# Mutating a minibinder against a Rieske domain-containing protein

A loop histidine, just ahead of a serine and a tryptophan, marked the modelled binding site on the target, a Rieske domain-containing protein from Ignavibacteria. Beside it lay a patch of isoleucines and a proline, bordered by acidic residues. All structures and effects described here came from computed predictions of the interface, not from measurement.

Target sequence: MSDSQFFFICNVADLVEGKGKRFIINDCDVAVFRLNEEISVLSNICPHQKAAIIYDGIIEENKIICPAHSWEFNIKTGCYQDGRHGLDSFEVKVQDGKVFAKIFRKEINW

Starting binder, 65 residues: SLRRMMRRLIQKRKEYLERLGVSGEIIREIVRDMERIKRKARSKREFLREMRKFQARKYKKEGIP

A model of the two together, with the target as the first chain:
């Protein structure tokens, strides 16, 4: 497996509890959430029709409701409610009030 | 609360459709139908299920992604 490096995303203070924020990091469109003092980094691309809108999702309990098609994803794992893969989830590190994540680019087949 | 979540989802859905360039007339129809689903729903699970069923039919008919 190839190693991925941690990329700086933002300061913890840039994140509002219970809201998502969109970033483009390592050419990946990602959504960062702060909930109950935990930080999650997920793909911002909803797998249903590729809408770049996960950051604007509604947080209910430990789930994100995508506004485009109303699918639910676990905020930590990105999985659908039944456990199937949904959104890519990236490993997060918080150090000295700064948020980092291992954000990998997927190979694009044309 | 359930009612607040439903209201928020409908509003964000309207904004999404506006960003896609869907006509105001079609958006008003979709919002009306979502409001009907909201009024009948007794749980989050029921609401989201009905919203997804509605979307599958309506988005396909209107060519909405």
């Amino acid at each position: 497996m190839s190693d991925s490096q941690f990329f700086f995303i933002c300061n913890v203070a840039d994140l509002v509890e219970g809201k998502g924020k969109r970033f483009i990091i390592n050419d990946c469109d990602v959504a960062v959430f702060r909930l109950n003092e935990e930080i999650s980094v997920l793909s911002n691309i909803c797998p249903h029709q590729k809408a770049a809108i996960i950051y604007d999702g509604i947080i209910e309990e430990n789930k994100i409701i995508c506004p485009a098609h109303s699918w639910e994803f676990n905020i930590k794992t990105g999985c659908y409610q039944d456990g199937r893969h949904g959104l890519d989830s990236f490993e997060v590190k918080v150090q000295d009030g700064k948020v980092f994540a291992k954000i990998f680019r997927k190979e694009i087949n044309w | 609360s359930l009612r607040r979540m439903m209201r928020r989802l409908i509003q964000k859905r309207k904004e999404y459709l506006e960003r896609l360039g869907v006509s105001g007339e079609i958006i008003r129809e979709i919002v009306r139908d979502m409001e009907r689903i909201k009024r009948k729903a007794r749980s989050k699970r029921e609401f989201l299920r009905e919203m997804r069923k509605f979307q599958a039919r309506k988005y396909k008919k209107e060519g909405i992604p």

The binder's helix 1 lay across target Ile58, Ile65 and Pro67, while helix 3 ran along target His69 to Glu72. Below, target residues are always labelled as such, and all others belong to the binder. Each design was made from, and compared with, the best so far, called the working design.

1. Should p.Pro65Ser be made, the prediction ran, recognition of the target would continue almost unaltered. The proline ending the binder's tail had rested against target Gln49. Serine gave up that contact but kept the backbone hydrogen bond to target His69, suggesting that the ring's packing contributed little. The starting binder remained the working design.

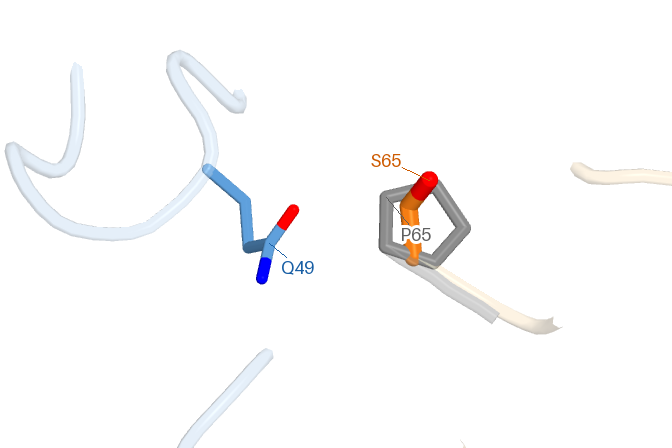
The p.Pro65Ser site near target Gln49, with the old side chain gray, the new one orange and the target blue. Each close-up shows one of several predicted models, with close polar atoms joined by dashes; the description keeps to bonds found in a majority of the models.

2. Note: p.Arg52Gly was expected to weaken the complex greatly. From helix 3, Arg52 had lain against target Ser70 and Trp71 and hydrogen-bonded to that serine's backbone. Glycine made no lasting contact, and Gln55 also lost its bond to target Ser70. Removing the long side chain probably cost both packing and polar anchoring, and glycine may have loosened the helix too. Arg52 stayed.

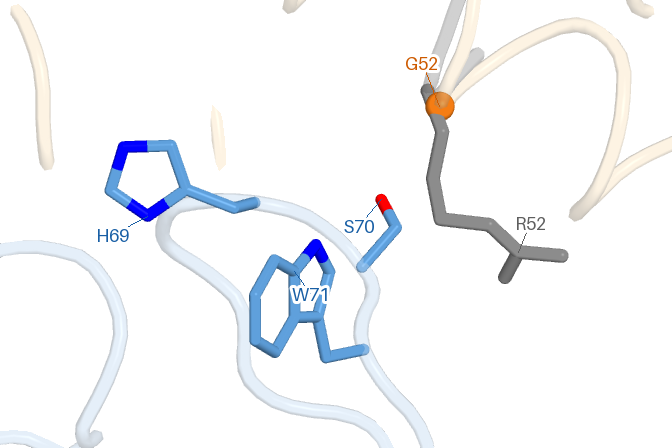
The p.Arg52Gly site with target His69, Ser70 and Trp71.

3. The binder with p.Pro65Asn roughly matched the working design in predicted binding. Asparagine made the opposite trade to serine, keeping the contact with target Gln49 and losing the backbone bond to target His69. Neither tail interaction seemed essential alone, and proline was retained.

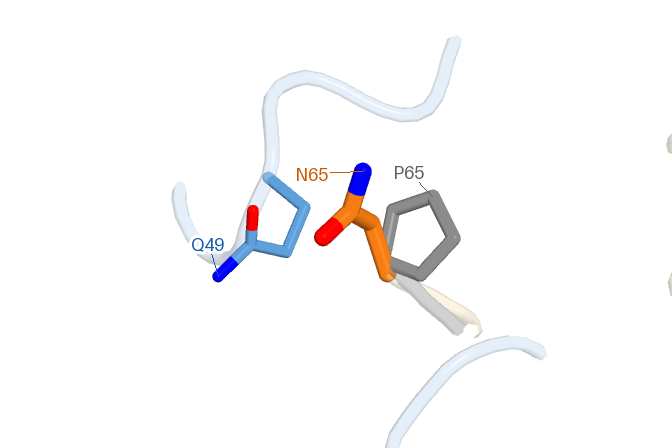
The p.Pro65Asn site beside target Gln49.

4. With p.Arg52Glu + p.Gln55Leu + p.Tyr59Lys, recognition of the target was predicted to deteriorate. Glu52 still touched target Trp71 and Leu55 target His69, but their predecessors' hydrogen bonds to target His69 and Ser70 vanished, as neither new side chain normally donates one. Lys59 met target Gln49 instead of the histidine. Lost polar anchoring along helix 3 was a plausible cause, though no mutation could be singled out. The set was dropped.

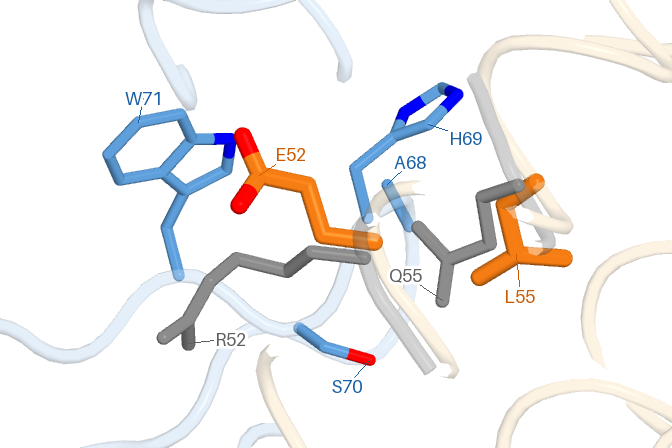
The p.Arg52Glu + p.Gln55Leu sites with target Ala68, His69, Ser70 and Trp71.

5. Note: p.Glu25Arg was expected to leave the complex essentially unchanged. Position 25 sat on helix 2, and neither residue made steady contact with the target, which probably explained why even a charge reversal was tolerated. The mutation was not kept.

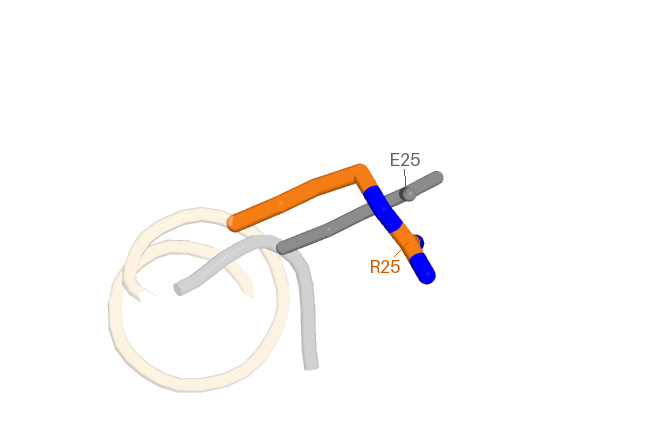
The p.Glu25Arg site, with no target residue near enough to draw.

6. The binder with p.Tyr59Leu was predicted to outbind the working design. On helix 3, tyrosine had leaned on target His69, whereas leucine met target Gln49. Leu9 gained contact with target Pro67, and Gln55 bonded to the backbone of target Ala68. However, Lys12 lost its hydrogen bond to target Asp56, and Arg13 those to target Pro67 and Ser70. The binder may have settled into a better fit, though this mixed exchange did not clearly explain the gain. This became the working design.

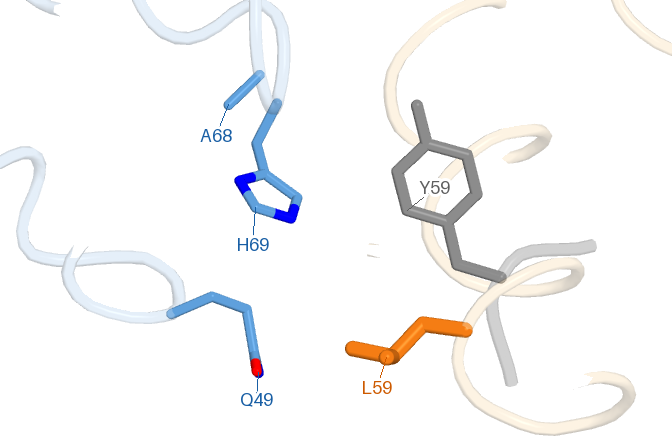
The p.Tyr59Leu site with target Gln49, Ala68 and His69.

7. Should p.Arg45Gln be made, modelled recognition would stay much the same. Arg45 on helix 3 had no steady partner, while glutamine hydrogen-bonded to target Glu72. Meanwhile Gln55 lost bonds to target Ala68 and Ser70, so one change may have offset the other. The working design stood.

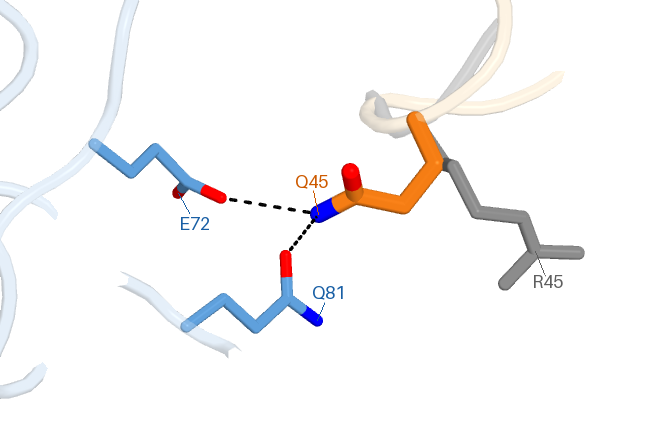
The p.Arg45Gln site with target Glu72 and Gln81.

8. Note: p.Arg8Ser + p.Arg52Asn + p.Pro65Lys was expected to weaken the complex severely. On helix 1, Ser8 only grazed target Ile58, where arginine had packed. Asn52 bonded to the backbone of target His69 but lost arginine's hold on target Ser70 and Trp71, while Lys65 reached target Gln49. The shorter side chains at 8 and 52 probably left too much surface uncovered, although their effects were not separated. None was carried forward.

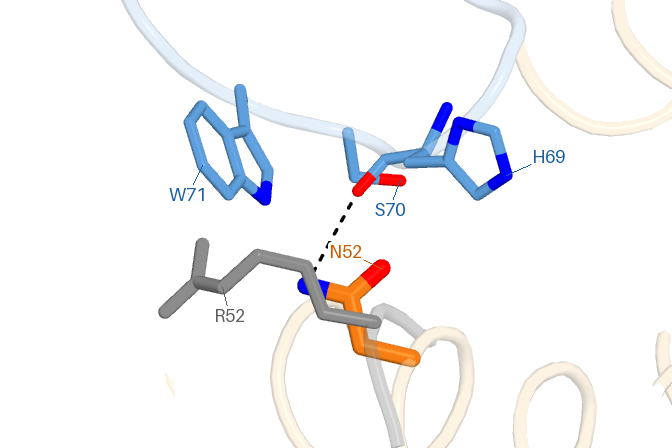
The p.Arg52Asn site with target His69, Ser70 and Trp71.

9. The binder with p.Leu48Ile underperformed the working design in the prediction. Leucine on helix 3 had spanned target Ile65 and Glu72, but its isomer reached only the former. Leu9 also slipped off target Pro67, and Leu59 off target Gln49, although Arg13 regained hydrogen bonds. Isoleucine branches closer to the backbone, so shape probably mattered here beyond hydrophobicity. Leu48 stayed.

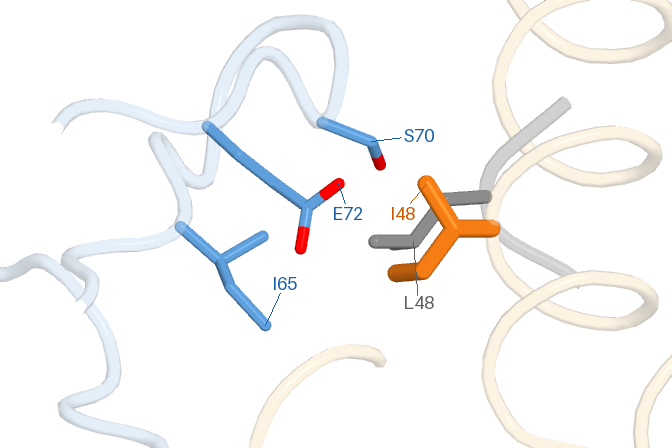
The p.Leu48Ile site with target Ile65, Ser70 and Glu72.

10. With p.Lys12Arg + p.Arg13Glu + p.Arg52Tyr, recognition was predicted to deteriorate sharply. On helix 1, Lys12 had formed a salt bridge with target Asp56 and lain across target Ile58 and Pro67, while Arg13 bonded to the backbone of target Ala68. Arg52 had held target Ser70 and Trp71. The variant could not be placed reliably, so its contacts were unknown. Losing positive charge near an acidic site may have contributed. It was discarded.

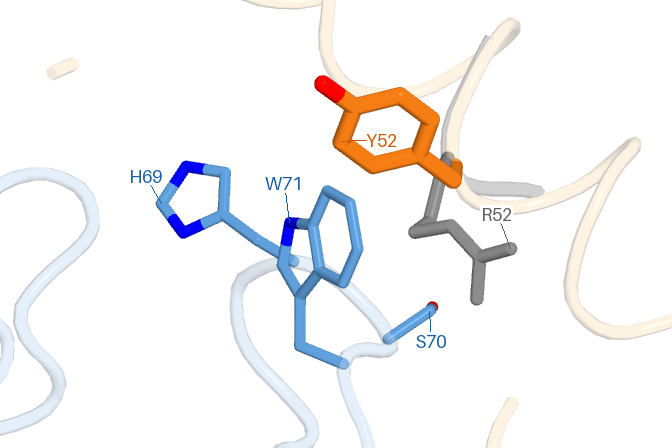
The p.Arg52Tyr site, overlaid on the working design's pose, with target His69, Ser70 and Trp71.

11. Note: p.Tyr16Trp + p.Ile27Val + p.Leu59Tyr was expected to weaken the complex. On helix 1, tryptophan covered target Ala51, Ile53 and Ala68 just as tyrosine had, so its larger ring found no new partner. Position 27 on helix 2 stayed out of the interface. Tyr59 returned from target Gln49 to target His69, and Gln55 lost its bond to target Ala68. The contacts did not reveal which mutation was responsible, and the set was dropped.

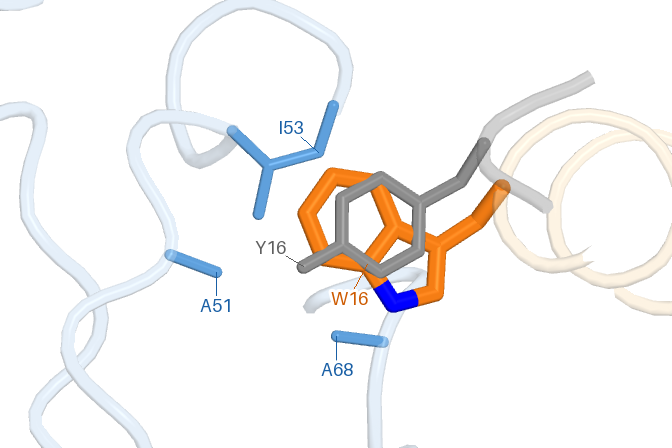
The p.Tyr16Trp site with target Ala51, Ile53 and Ala68.

12. The binder with p.Leu9Phe fell short of the working design in computed binding. Leu9 on helix 1 had nestled against target Ile58, Ile65 and Pro67. Phenylalanine kept those neighbours and added target Ser70, so a wider reach did not mean a better fit. Its rigid ring may have been too bulky for this hydrophobic patch. Leucine was retained.

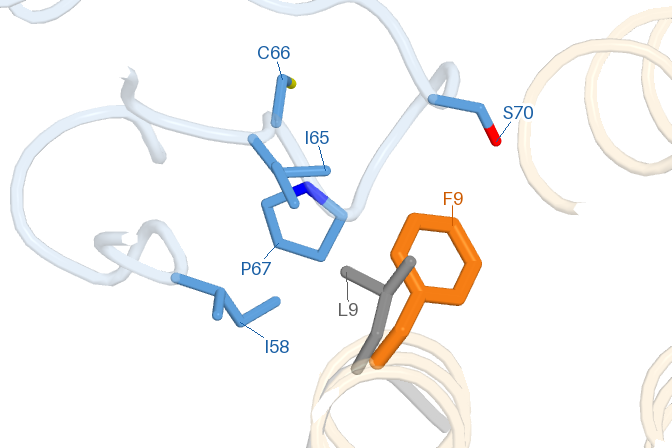
The p.Leu9Phe site with target Ile58, Ile65, Pro67 and Ser70.

13. Should p.Ser1Asn be made, predicted recognition would continue about as before. Neither small polar residue engaged the target steadily from the binder's amino terminus, and no contact changed elsewhere. Ser1 stayed.

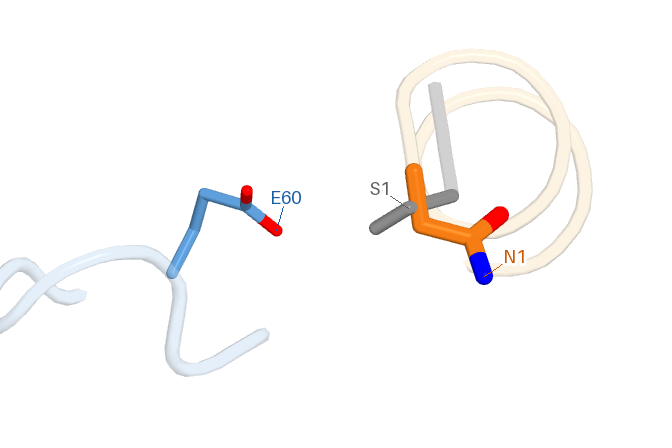
The p.Ser1Asn site with target Glu60.

14. Note: p.Arg13Ser + p.Tyr16Phe + p.Arg45Gln was expected to strengthen the complex. Ser13 hydrogen-bonded to the backbone of target Pro67, where arginine had used target Ala68. Phe16 kept the packing against target Ala51, Ile53 and Ala68, and Gln45 merely brushed target Gln81. Gln55 gained a bond to the backbone of target Ser70, while Leu59 left target Gln49. A compact donor and a ring without a hydroxyl may have suited this largely nonpolar surface. Since p.Arg45Gln alone had been neutral, the helix 1 mutations were probably involved, but neither was isolated. All three entered the working design.

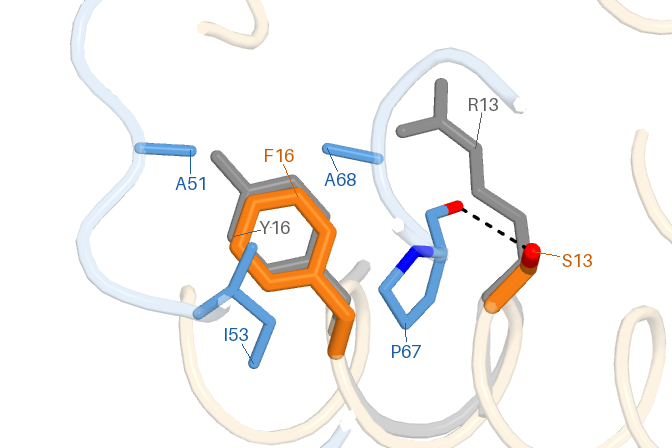
The p.Arg13Ser + p.Tyr16Phe sites with target Ala51, Ile53, Pro67 and Ala68.

15. The binder with p.Arg8His was about level with the working design in modelled binding. Histidine lay against target Ile58 as arginine had, suggesting that this contact depended more on side-chain surface than on a full positive charge. Arg8 was kept.

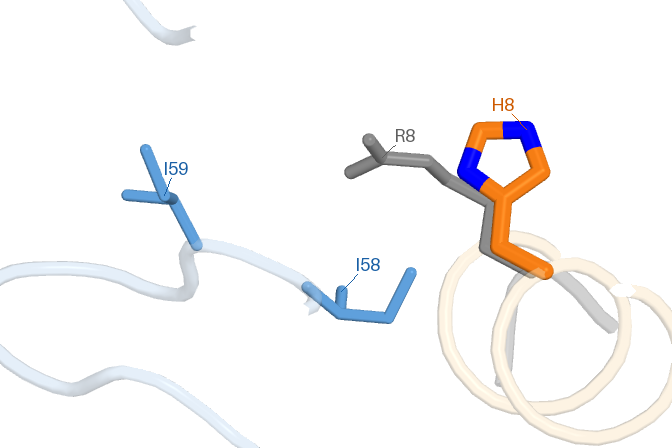
The p.Arg8His site with target Ile58 and Ile59.

16. Were p.Arg8Leu + p.Leu9Lys + p.Glu15Met introduced, computed recognition would deteriorate greatly. Arg8 had touched target Ile58, Leu9 had covered the hydrophobic patch, and Glu15 had sat near target Asp56. No trustworthy arrangement emerged for the variant. Burying a charged lysine among target Ile58, Ile65 and Pro67 was a likely difficulty, but that mutation was not tested alone. The working design stood.

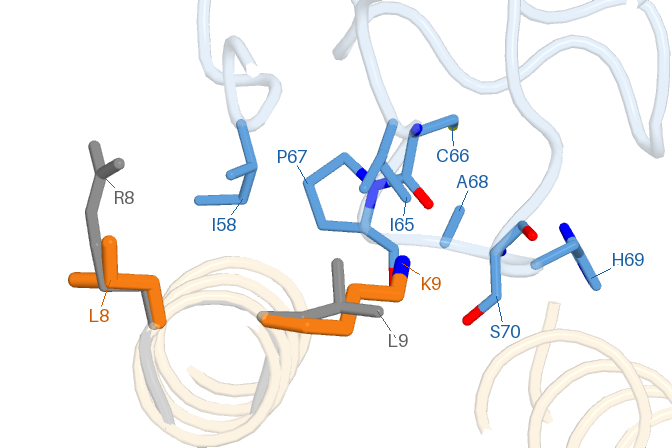
The p.Arg8Leu + p.Leu9Lys sites, overlaid on the working design's pose, with target Ile58 and Ile65 through Ser70.

17. Note: p.Arg19Asp + p.Met51Gln + p.Gln55Ile was expected to weaken the complex. Asp19 on helix 1 forfeited arginine's salt bridge with target Asp56. Ile55 still touched target His69 but could not reproduce glutamine's hydrogen bonds to target Pro67, Ala68 and Ser70. Position 51 on helix 3 only skimmed target Ser70 before and after. Either loss of polar contact could have accounted for the decline, and the set was rejected.

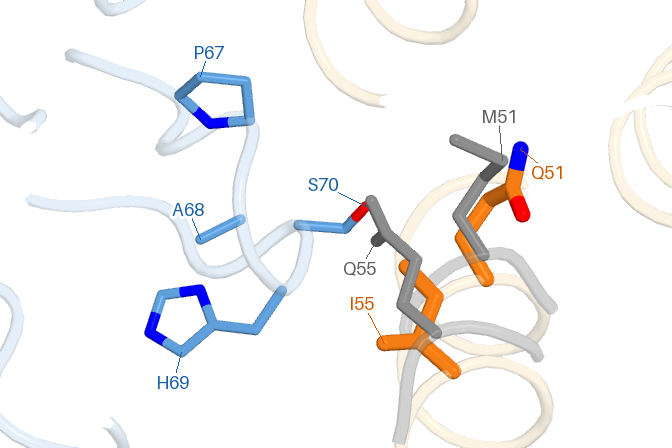
The p.Met51Gln + p.Gln55Ile sites with target Pro67, Ala68, His69 and Ser70.

18. The binder with p.Leu9Phe + p.Ser13Thr + p.Glu15Ile was predicted to underperform the working design by a wide margin. Phe9 again extended to target Ser70, Thr13 kept the bond to target Pro67, and Ile15 removed a negative charge near target Asp56. Lys12 and Met51 gained contacts, while Arg8 left target Ile58. These changes did not explain so large a fall. Phe9 had already been unfavorable alone, and threonine's extra methyl one turn away may have added crowding. None was kept.

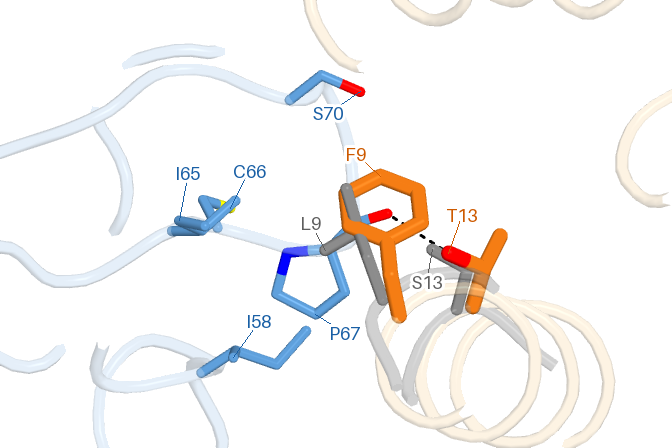
The p.Leu9Phe + p.Ser13Thr sites with target Ile58, Ile65, Pro67 and Ser70.

19. Should p.Leu59Tyr be made, the prediction ran, recognition of the target would improve. Leu59 by now touched target His69, and tyrosine kept that partner while offering an aromatic ring. The backbone of Pro65 regained its bond to the same histidine, though Gln55 lost those to the backbone of target Pro67 and Ser70. This reversed the mutation favored in design 6, so the preference at 59 apparently depended on the intervening changes at 13, 16 and 45. The mutation was adopted.

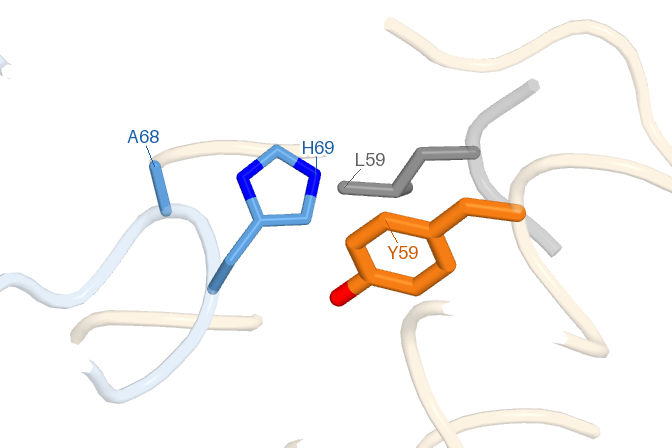
The p.Leu59Tyr site with target Ala68 and His69.

Design 19 was the best overall, with a confidently modelled interface and predicted binding far better than at the start. With Tyr59 restored, it differed from the starting binder only by p.Arg13Ser + p.Tyr16Phe + p.Arg45Gln.

Final sequence: SLRRMMRRLIQKSKEFLERLGVSGEIIREIVRDMERIKRKARSKQEFLREMRKFQARKYKKEGIP

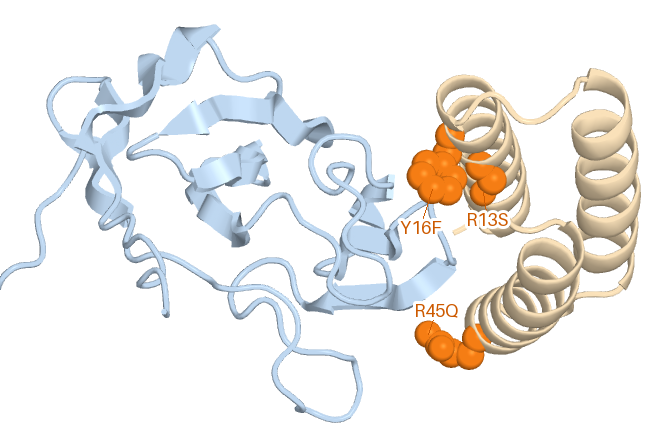
The whole final complex, with the target pale blue, the binder pale orange and the side chains of p.Arg13Ser + p.Tyr16Phe + p.Arg45Gln as orange spheres.

On helix 1, the predictions favored well-fitted hydrophobic side chains flanked by positive charge. Leucine at 9 suited target Ile58, Ile65 and Pro67, with Met5 and either arginine or histidine at 8 packing alongside, while Lys12 and Arg19 paired with target Asp56. A small hydrogen-bond donor at 13 and phenylalanine at 16 were favored in combination with glutamine at 45.

On helix 3, they favored leucine at 48 against target Ile65 and Glu72, a long arginine at 52 against target Ser70 and Trp71, and a hydrogen-bonding glutamine at 55 beside target Ala68 to Ser70. Tyrosine at 59 suited target His69 in the final context, although leucine had been preferred earlier. Positions 1, 25 and 65 tolerated the single mutations tried. The predictions argued against replacing Arg52, putting isoleucine at 48 or enlarging Leu9, and, less certainly because other mutations came with them, against a charge at 9, an acid at 13 or 19, or a nonpolar side chain at 55.